Our starting design is a minibinder of 67 residues that rests three helices against a cupin domain-containing protein from Micrococcaceae, touching mostly loops.

Here is the target: MSEAVSTHLGASGASEFVQLHSGDEEWKPGFDPEFGIQVMNVHGDPSQPGIYVIRIKWPPNTMSRPHHHPEDRHCTVLSGTWHAGTGPEFDPSTSTALGPGSYMFHPGGAVHWDGSKDEEAVIEIIGYGPTGMFPVDPDCCEFARI

And here is the starting binder: MTIDELLDLYELYLEQGDKEAVQAIYHEIIEAAKAALAAGEVEGVVGFPDPQEVIQEVYRRRRRRRR

Here is the predicted structure of the unmutated complex.
């Protein structure tokens, strides 16, 4: 394991130039380990106030179930195909496919569900933290194999 | 205020589209949830504290009150 440890010391009150080179990503398990979703903090900390940038890598056939976030999110598809739907009904057959370079704006409070189908997908999200996930059905698992 | 009462405000501010109020109240909810976790018993999932579970339990209780 090498380590491209970013040196942007969470510089409380100080700004630094930050670069993440392709190939230096350090993925970590995220959310529910059973689903194999991985997360990487690119900039900031999504659990704290302030701008954050994260990337999420979704194994094939993995989607979130209907939920919202408190903050506006700016989402970009980095690789693979992202499959997105809106509203409180989870029906993967109705999703819209978005390829690399596609952008989605998710207003805070807007209910959506999305993820991967036949192939792994990676998205990058920019928002103002702290973030959270508010499932429509709090008794259901937040994710689904499809 | 209880987390339940703060969540009522959260929902109100979301409906009003008041983004600054949503961010402020949600931060307050998260801090209250972290404090509740620190003071209470931790459930079975290992790893970082998850204030989301406190919030989800409030919503589960609300659903149980429906007929």

Every structure and outcome I describe is computed, and none has been measured.

On the binder's first helix, Tyr10 and Leu14 meet target His68. On the second, Lys19 pairs with target Asp72, and Tyr26 lies against target Pro70, Pro130 and Phe134. The third follows the target loop from Gly132 to Asp139. Throughout, Ser47, Pro49 and everything numbered 68 or above belong to the target, and the rest to the binder. Each variant is built on and compared with the best design so far, the baseline.

If you make p.Leu14Met in this binder, predicted binding stays about where it was. Leucine touches target His68 and Gly109, while methionine keeps Gly109 and trades His68 for Pro70 and Gly108. That looks like an even exchange, and leucine stays.

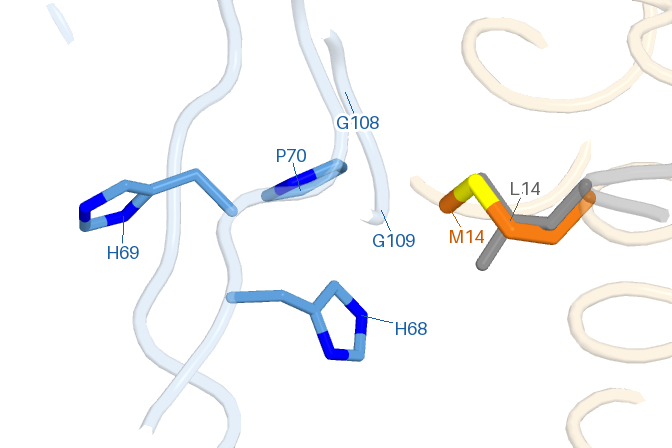
Here is p.Leu14Met near target His68, Pro70 and Gly109, with the old side chain gray, the new one orange and the target blue. The close-ups each come from a single predicted structure, whose polar contacts are dashed; the discussion ignores those that don't recur across predictions.

The pair p.Tyr10Thr/p.Val22Trp appears to impair predicted binding severely. Tyr10 hydrogen-bonds to target His68 and lies against Pro70 and Phe134, and Val22 also touches Pro70. The variant cannot be placed reliably. Losing one ring and crowding in another could both hurt, but I can't separate them.

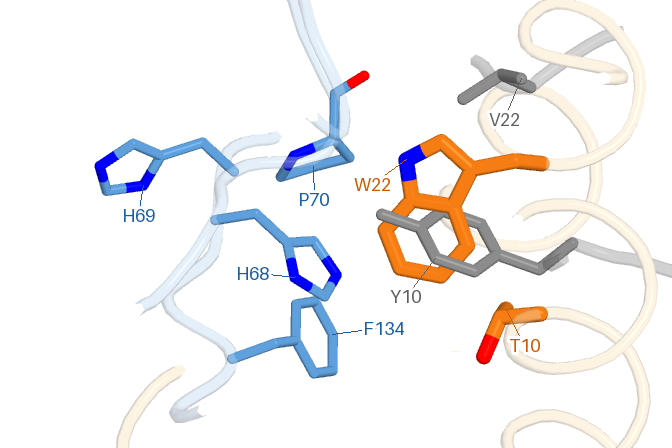
We see p.Tyr10Thr/p.Val22Trp around target His68, Pro70 and Phe134.

From what the model says, p.Arg60Tyr likely diminishes binding. On the third helix, arginine donates a hydrogen bond to the backbone of target Pro138. Tyrosine rests against Pro135 and Pro138 without that bond, and Arg63 loses its salt bridge to Asp137. New backbone bonds from neighbouring residues apparently don't compensate.

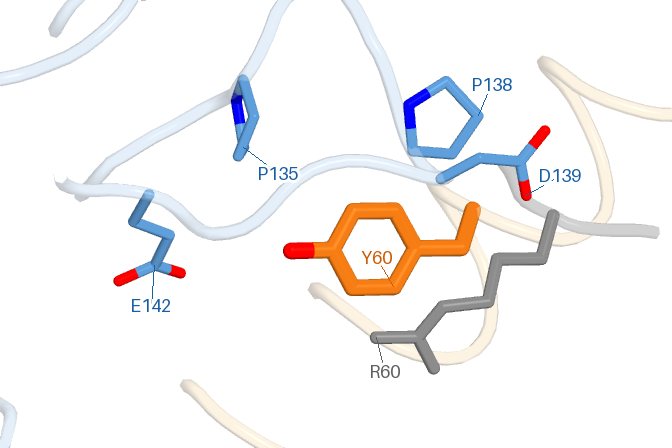
This is p.Arg60Tyr beside target Pro135 and Pro138.

Here's my read on p.Gln56Pro: probably a large loss in predicted affinity. Glutamine leans on target Pro135, and with proline no dependable pose emerges. Proline lacks the backbone amide hydrogen a helix relies on, so I suspect it distorts the third helix.

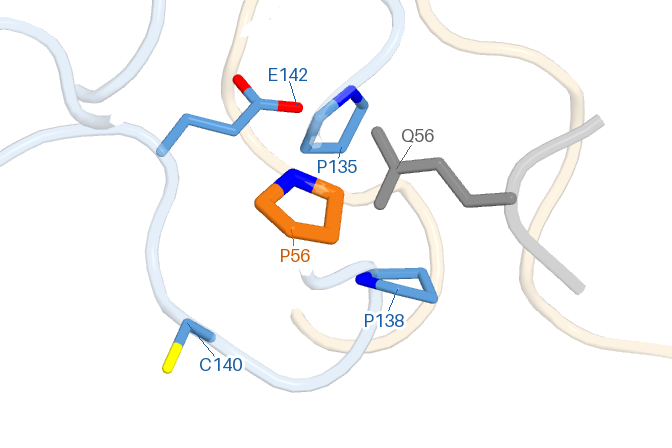
Here p.Gln56Pro is laid onto the earlier design's pose, near target Pro135 and Glu142.

If you make p.His27Glu/p.Ile30Leu, predicted binding goes up. On the second helix, His27 touches target Pro49 and Pro130, while Ile30 has no lasting contact. Afterwards both positions meet Pro130, and Arg60 gains a bond to the backbone of Cys140. Better coverage of the proline ring may help, though neither mutation is tested alone. This becomes the baseline.

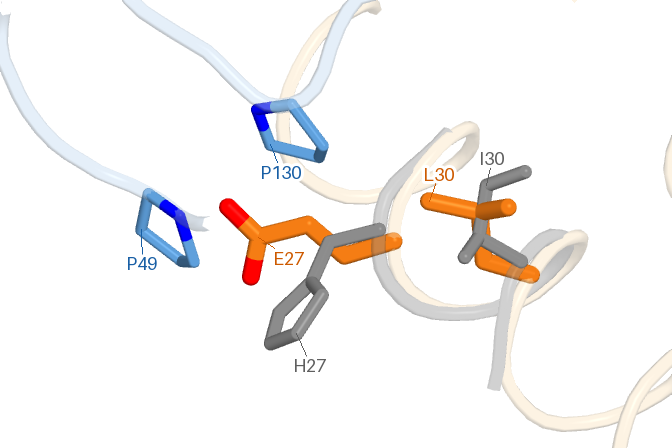
We see p.His27Glu/p.Ile30Leu with target Pro49 and Pro130.

In the model, p.Arg63Trp/p.Arg64Leu appears to have no real effect on binding. Late in the third helix, tryptophan keeps arginine's bond to the backbone of target Val136 and spreads along Asp137 to Asp139. Leu64 gives up a backbone bond to Pro138 and a salt bridge to Asp139. Gains and losses may cancel, and we keep neither mutation.

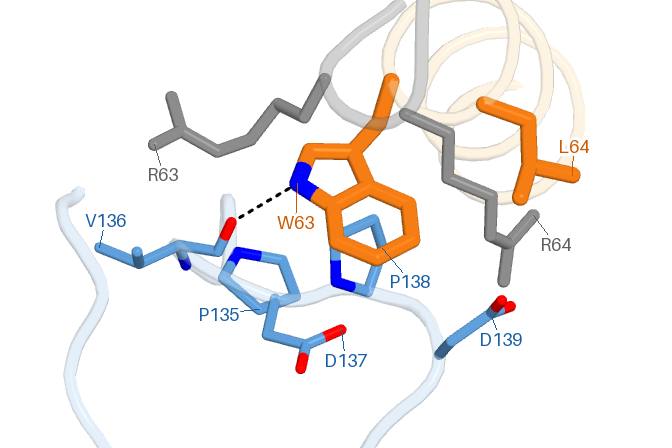
This is p.Arg63Trp/p.Arg64Leu along target Pro135 to Asp139.

The model says p.Leu14Phe/p.Tyr26His likely diminishes binding a great deal. Phenylalanine adds target His68 and Val111 to leucine's Gly109 contact. Histidine keeps tyrosine's bond to the Thr131 backbone but loses Gly132. The whole binder shifts, and Lys19 parts from target Asp72. A smaller, more polar ring at 26 or extra bulk at 14 could be responsible.

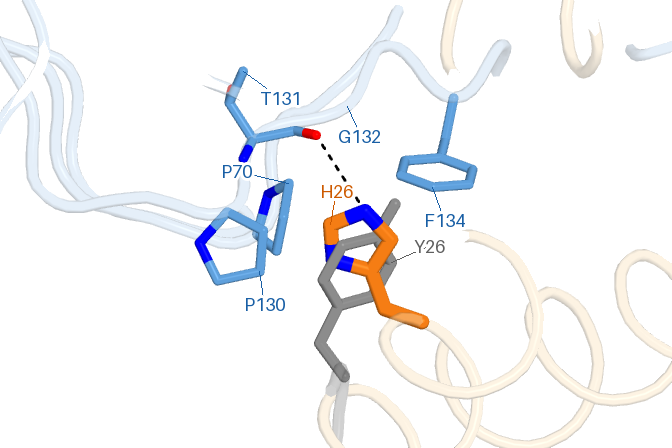
Here is p.Tyr26His among target Pro70, Pro130, Thr131 and Phe134.

My read on p.Gln52Trp/p.Arg60Tyr is a probable loss in computed affinity. On the third helix, Gln52 bonds to the backbone of target Thr131, whereas tryptophan lies along Gly132 to Phe134. Tyr60 hydrogen-bonds to Glu142, replacing arginine's salt bridge there, and drops the backbone bonds to Pro138 and Cys140. That echoes the earlier tyrosine result, though tryptophan's share is unknown.

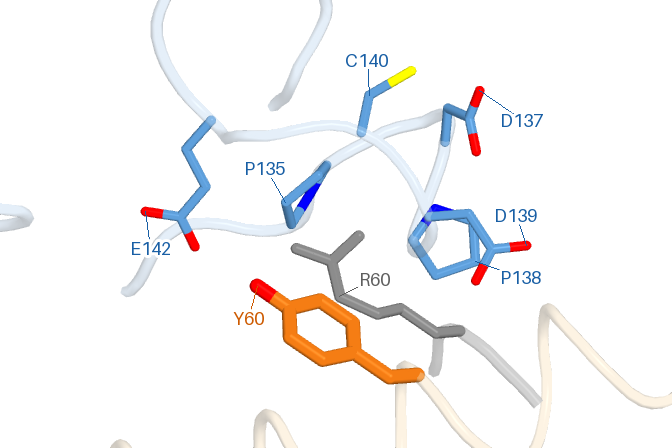
We see p.Arg60Tyr with target Pro138, Cys140 and Glu142.

If you make p.Arg60Trp, modelled binding goes down. Tryptophan covers the target loop from Pro135 to Asp139, yet arginine's backbone bonds and Glu142 salt bridge are gone. I infer that this loop's carbonyls reward hydrogen-bond donors more than broad nonpolar contact.

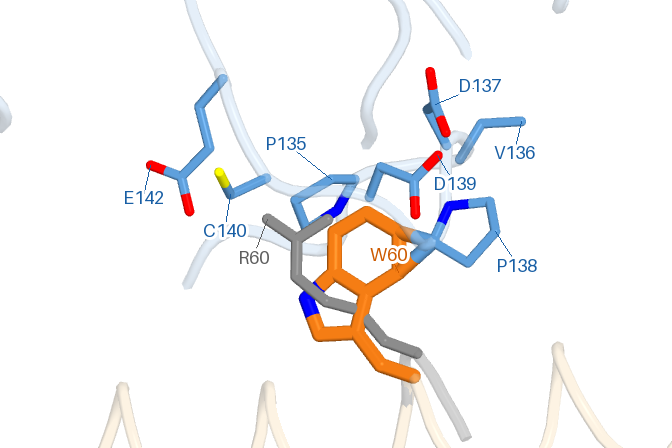
This is p.Arg60Trp beside target Pro135 to Cys140 and Glu142.

The mutation p.Leu14Arg appears to impair predicted binding. Arginine keeps leucine's contact with target Gly109, bonds to its backbone and reaches His68. Elsewhere, Leu7 leaves Phe134, and Tyr59 and Arg60 lose bonds to His68 and Cys140, respectively. Those losses may outweigh the local gain.

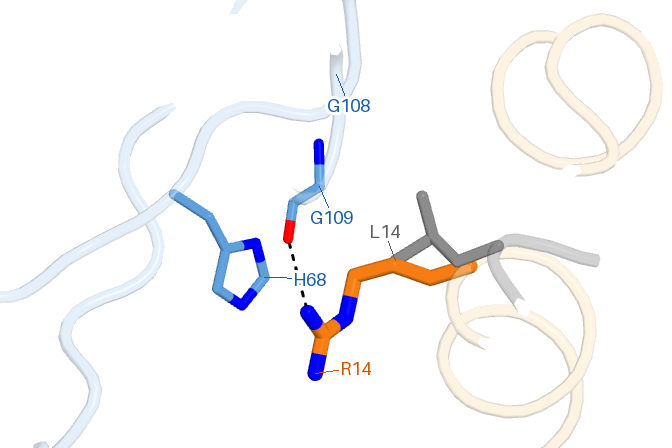
Here is p.Leu14Arg near target His68, Gly108 and Gly109.

Going by the model, p.Arg63Leu likely enhances binding. Leucine sits against target Val136 and Pro138 as arginine does, minus the backbone bond to Val136. The contacts alone don't explain the gain, though a compact hydrophobic side chain may be cheaper to bury there than a flexible, charged one. We carry Leu63 forward.

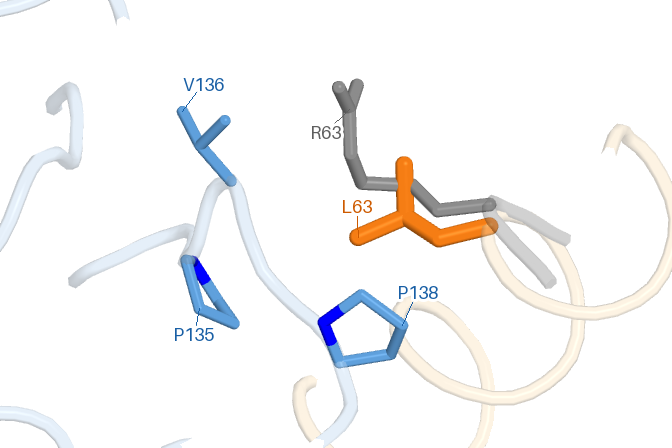
We see p.Arg63Leu against target Val136 and Pro138.

For p.Gln56Ala/p.Arg67Met, I read the prediction as a probable loss in affinity. Gln56 bonds to the backbone of target Met133, which alanine only grazes. At the binder's tail, methionine swaps arginine's salt bridge with Asp139 for contact with Pro138. Arg60 also loses its backbone bonds, so the polar grip on this loop seems to loosen.

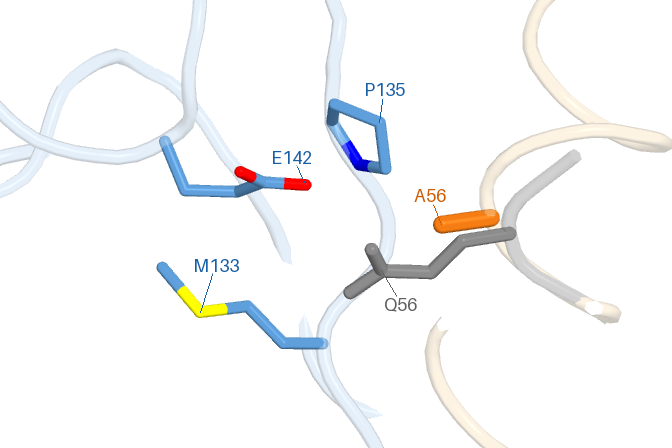
This is p.Gln56Ala near target Met133, Pro135 and Glu142.

If you make p.Leu30Tyr/p.Arg67Tyr, binding is expected to stay put. Tyr30 keeps leucine's contact with target Pro130 and adds Ser47, while Tyr67 loses the Asp139 salt bridge and finds no stable partner. The two may offset each other, and the baseline stands.

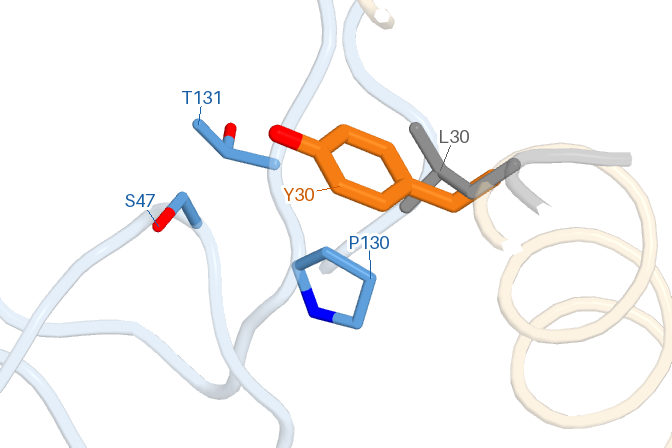
Here is p.Leu30Tyr with target Ser47 and Pro130.

The pair p.Ile55Phe/p.Tyr59Lys appears to impair modelled binding badly. Position 55 touches target Phe134 either way. Tyr59 lies on Phe134 and Pro135 and hydrogen-bonds to His68, whereas lysine offers only a bond to the Pro135 backbone. I suspect the missing ring, but bulk at 55 could also unsettle the third helix.

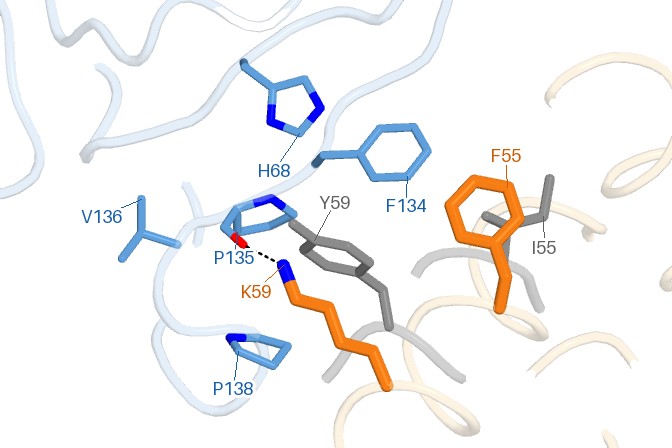
We see p.Ile55Phe/p.Tyr59Lys around target His68, Phe134 and Pro135.

From what the model says, p.Arg60Lys/p.Leu63Glu likely diminishes binding. Lysine still touches target Pro135 and Pro138, but loses arginine's backbone bonds and Glu142 salt bridge, suggesting that charge alone is insufficient. Glutamate gives up leucine's Val136 contact and brings negative charge to an already acidic loop. Either could contribute.

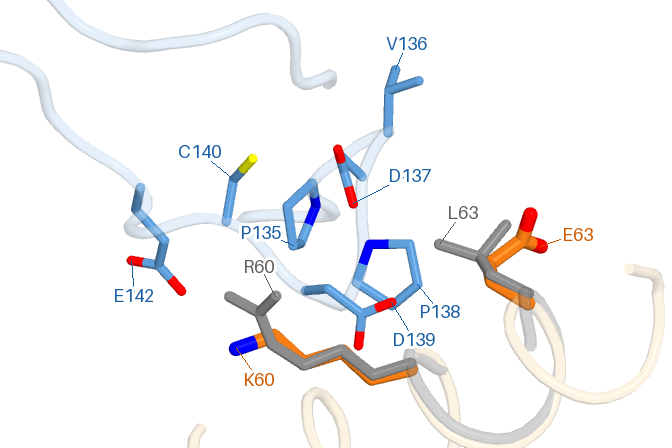
This is p.Arg60Lys/p.Leu63Glu along target Pro135 to Cys140 and Glu142.

Here's my read on p.Gln23Met/p.Ile55Val: probably a gain in predicted affinity. On the second helix, Gln23 only brushes target Gly129, while methionine reaches Pro70, Glu71 and Pro130. Valine keeps isoleucine's contact with Phe134. A flexible nonpolar chain between two prolines is a plausible explanation, though the mutations aren't separated. Arg60 loses its Glu142 salt bridge, so that pairing seems dispensable. Both mutations join the baseline.

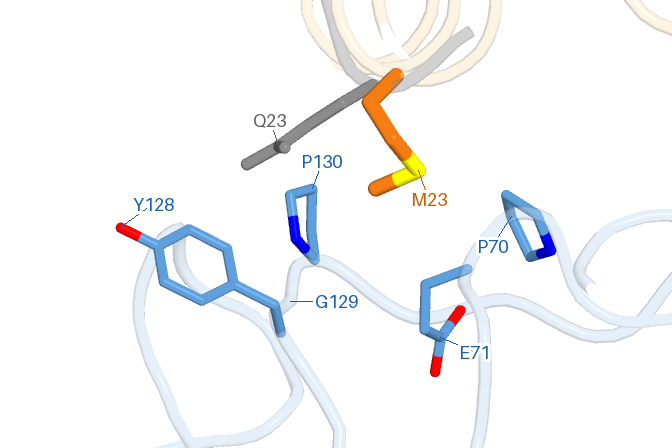
Here is p.Gln23Met among target Pro70, Glu71 and Pro130.

If you make p.Leu14Tyr/p.Leu63Tyr, predicted binding goes down. Tyr14 keeps leucine's contacts and adds a bond to the backbone of target Gly109. Tyr63 leaves Val136, lies along Asp137 to Asp139 and bonds to Asp137. Meanwhile, Lys19 packs less against Asp72, Met23 leaves Pro130, and Val55 leaves Phe134. Perhaps the larger rings ease the centre of the interface apart.

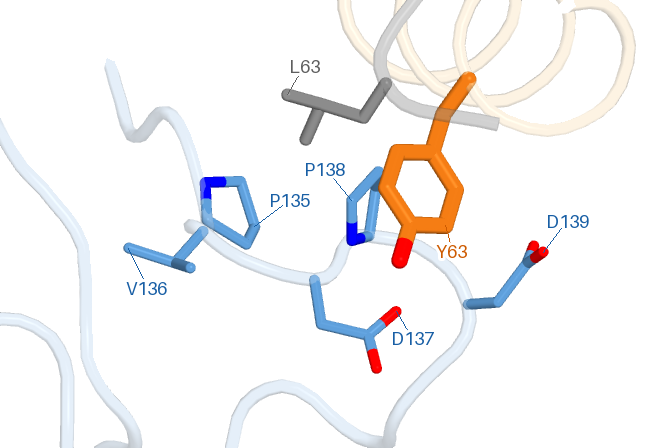
We see p.Leu63Tyr beside target Val136 to Asp139.

So the best design overall is p.Gln23Met/p.His27Glu/p.Ile30Leu/p.Ile55Val/p.Arg63Leu. It is predicted to bind far better than the starting design, with a confidently modelled interface.

Here is its sequence: MTIDELLDLYELYLEQGDKEAVMAIYEEILEAAKAALAAGEVEGVVGFPDPQEVVQEVYRRRLRRRR

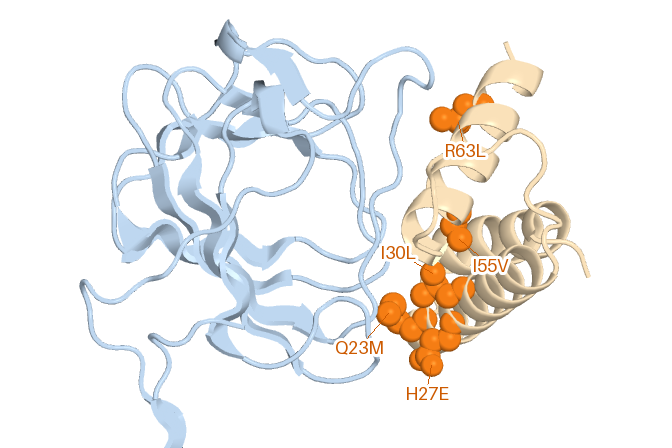
This is the whole final complex, with the target pale blue, the binder pale orange and the side chains that differ from the start as orange spheres.

What does this target want from a binder? The predictions favor aromatic rings at binder positions 10, 26 and 59, gathered around target Phe134, with small Val22 and Val55 alongside, though that evidence comes from paired mutations. They favor nonpolar Met23 and Leu30, in company with Glu27, against target Pro130, and leucine at 63 against Val136 and Pro138. Leucine or methionine suits position 14.

On the polar side, they favor arginine at 60, donating hydrogen bonds to the target backbone around Pro138. The best design also retains Gln56 bonded to Met133, Lys19 paired with Asp72, and Arg64 and Arg67 paired with Asp139. The predictions argue against proline within the third helix, aromatics at 60 and arginine at 14, and they suggest caution with any bulky side chain that wins local contacts while loosening the rest of the interface.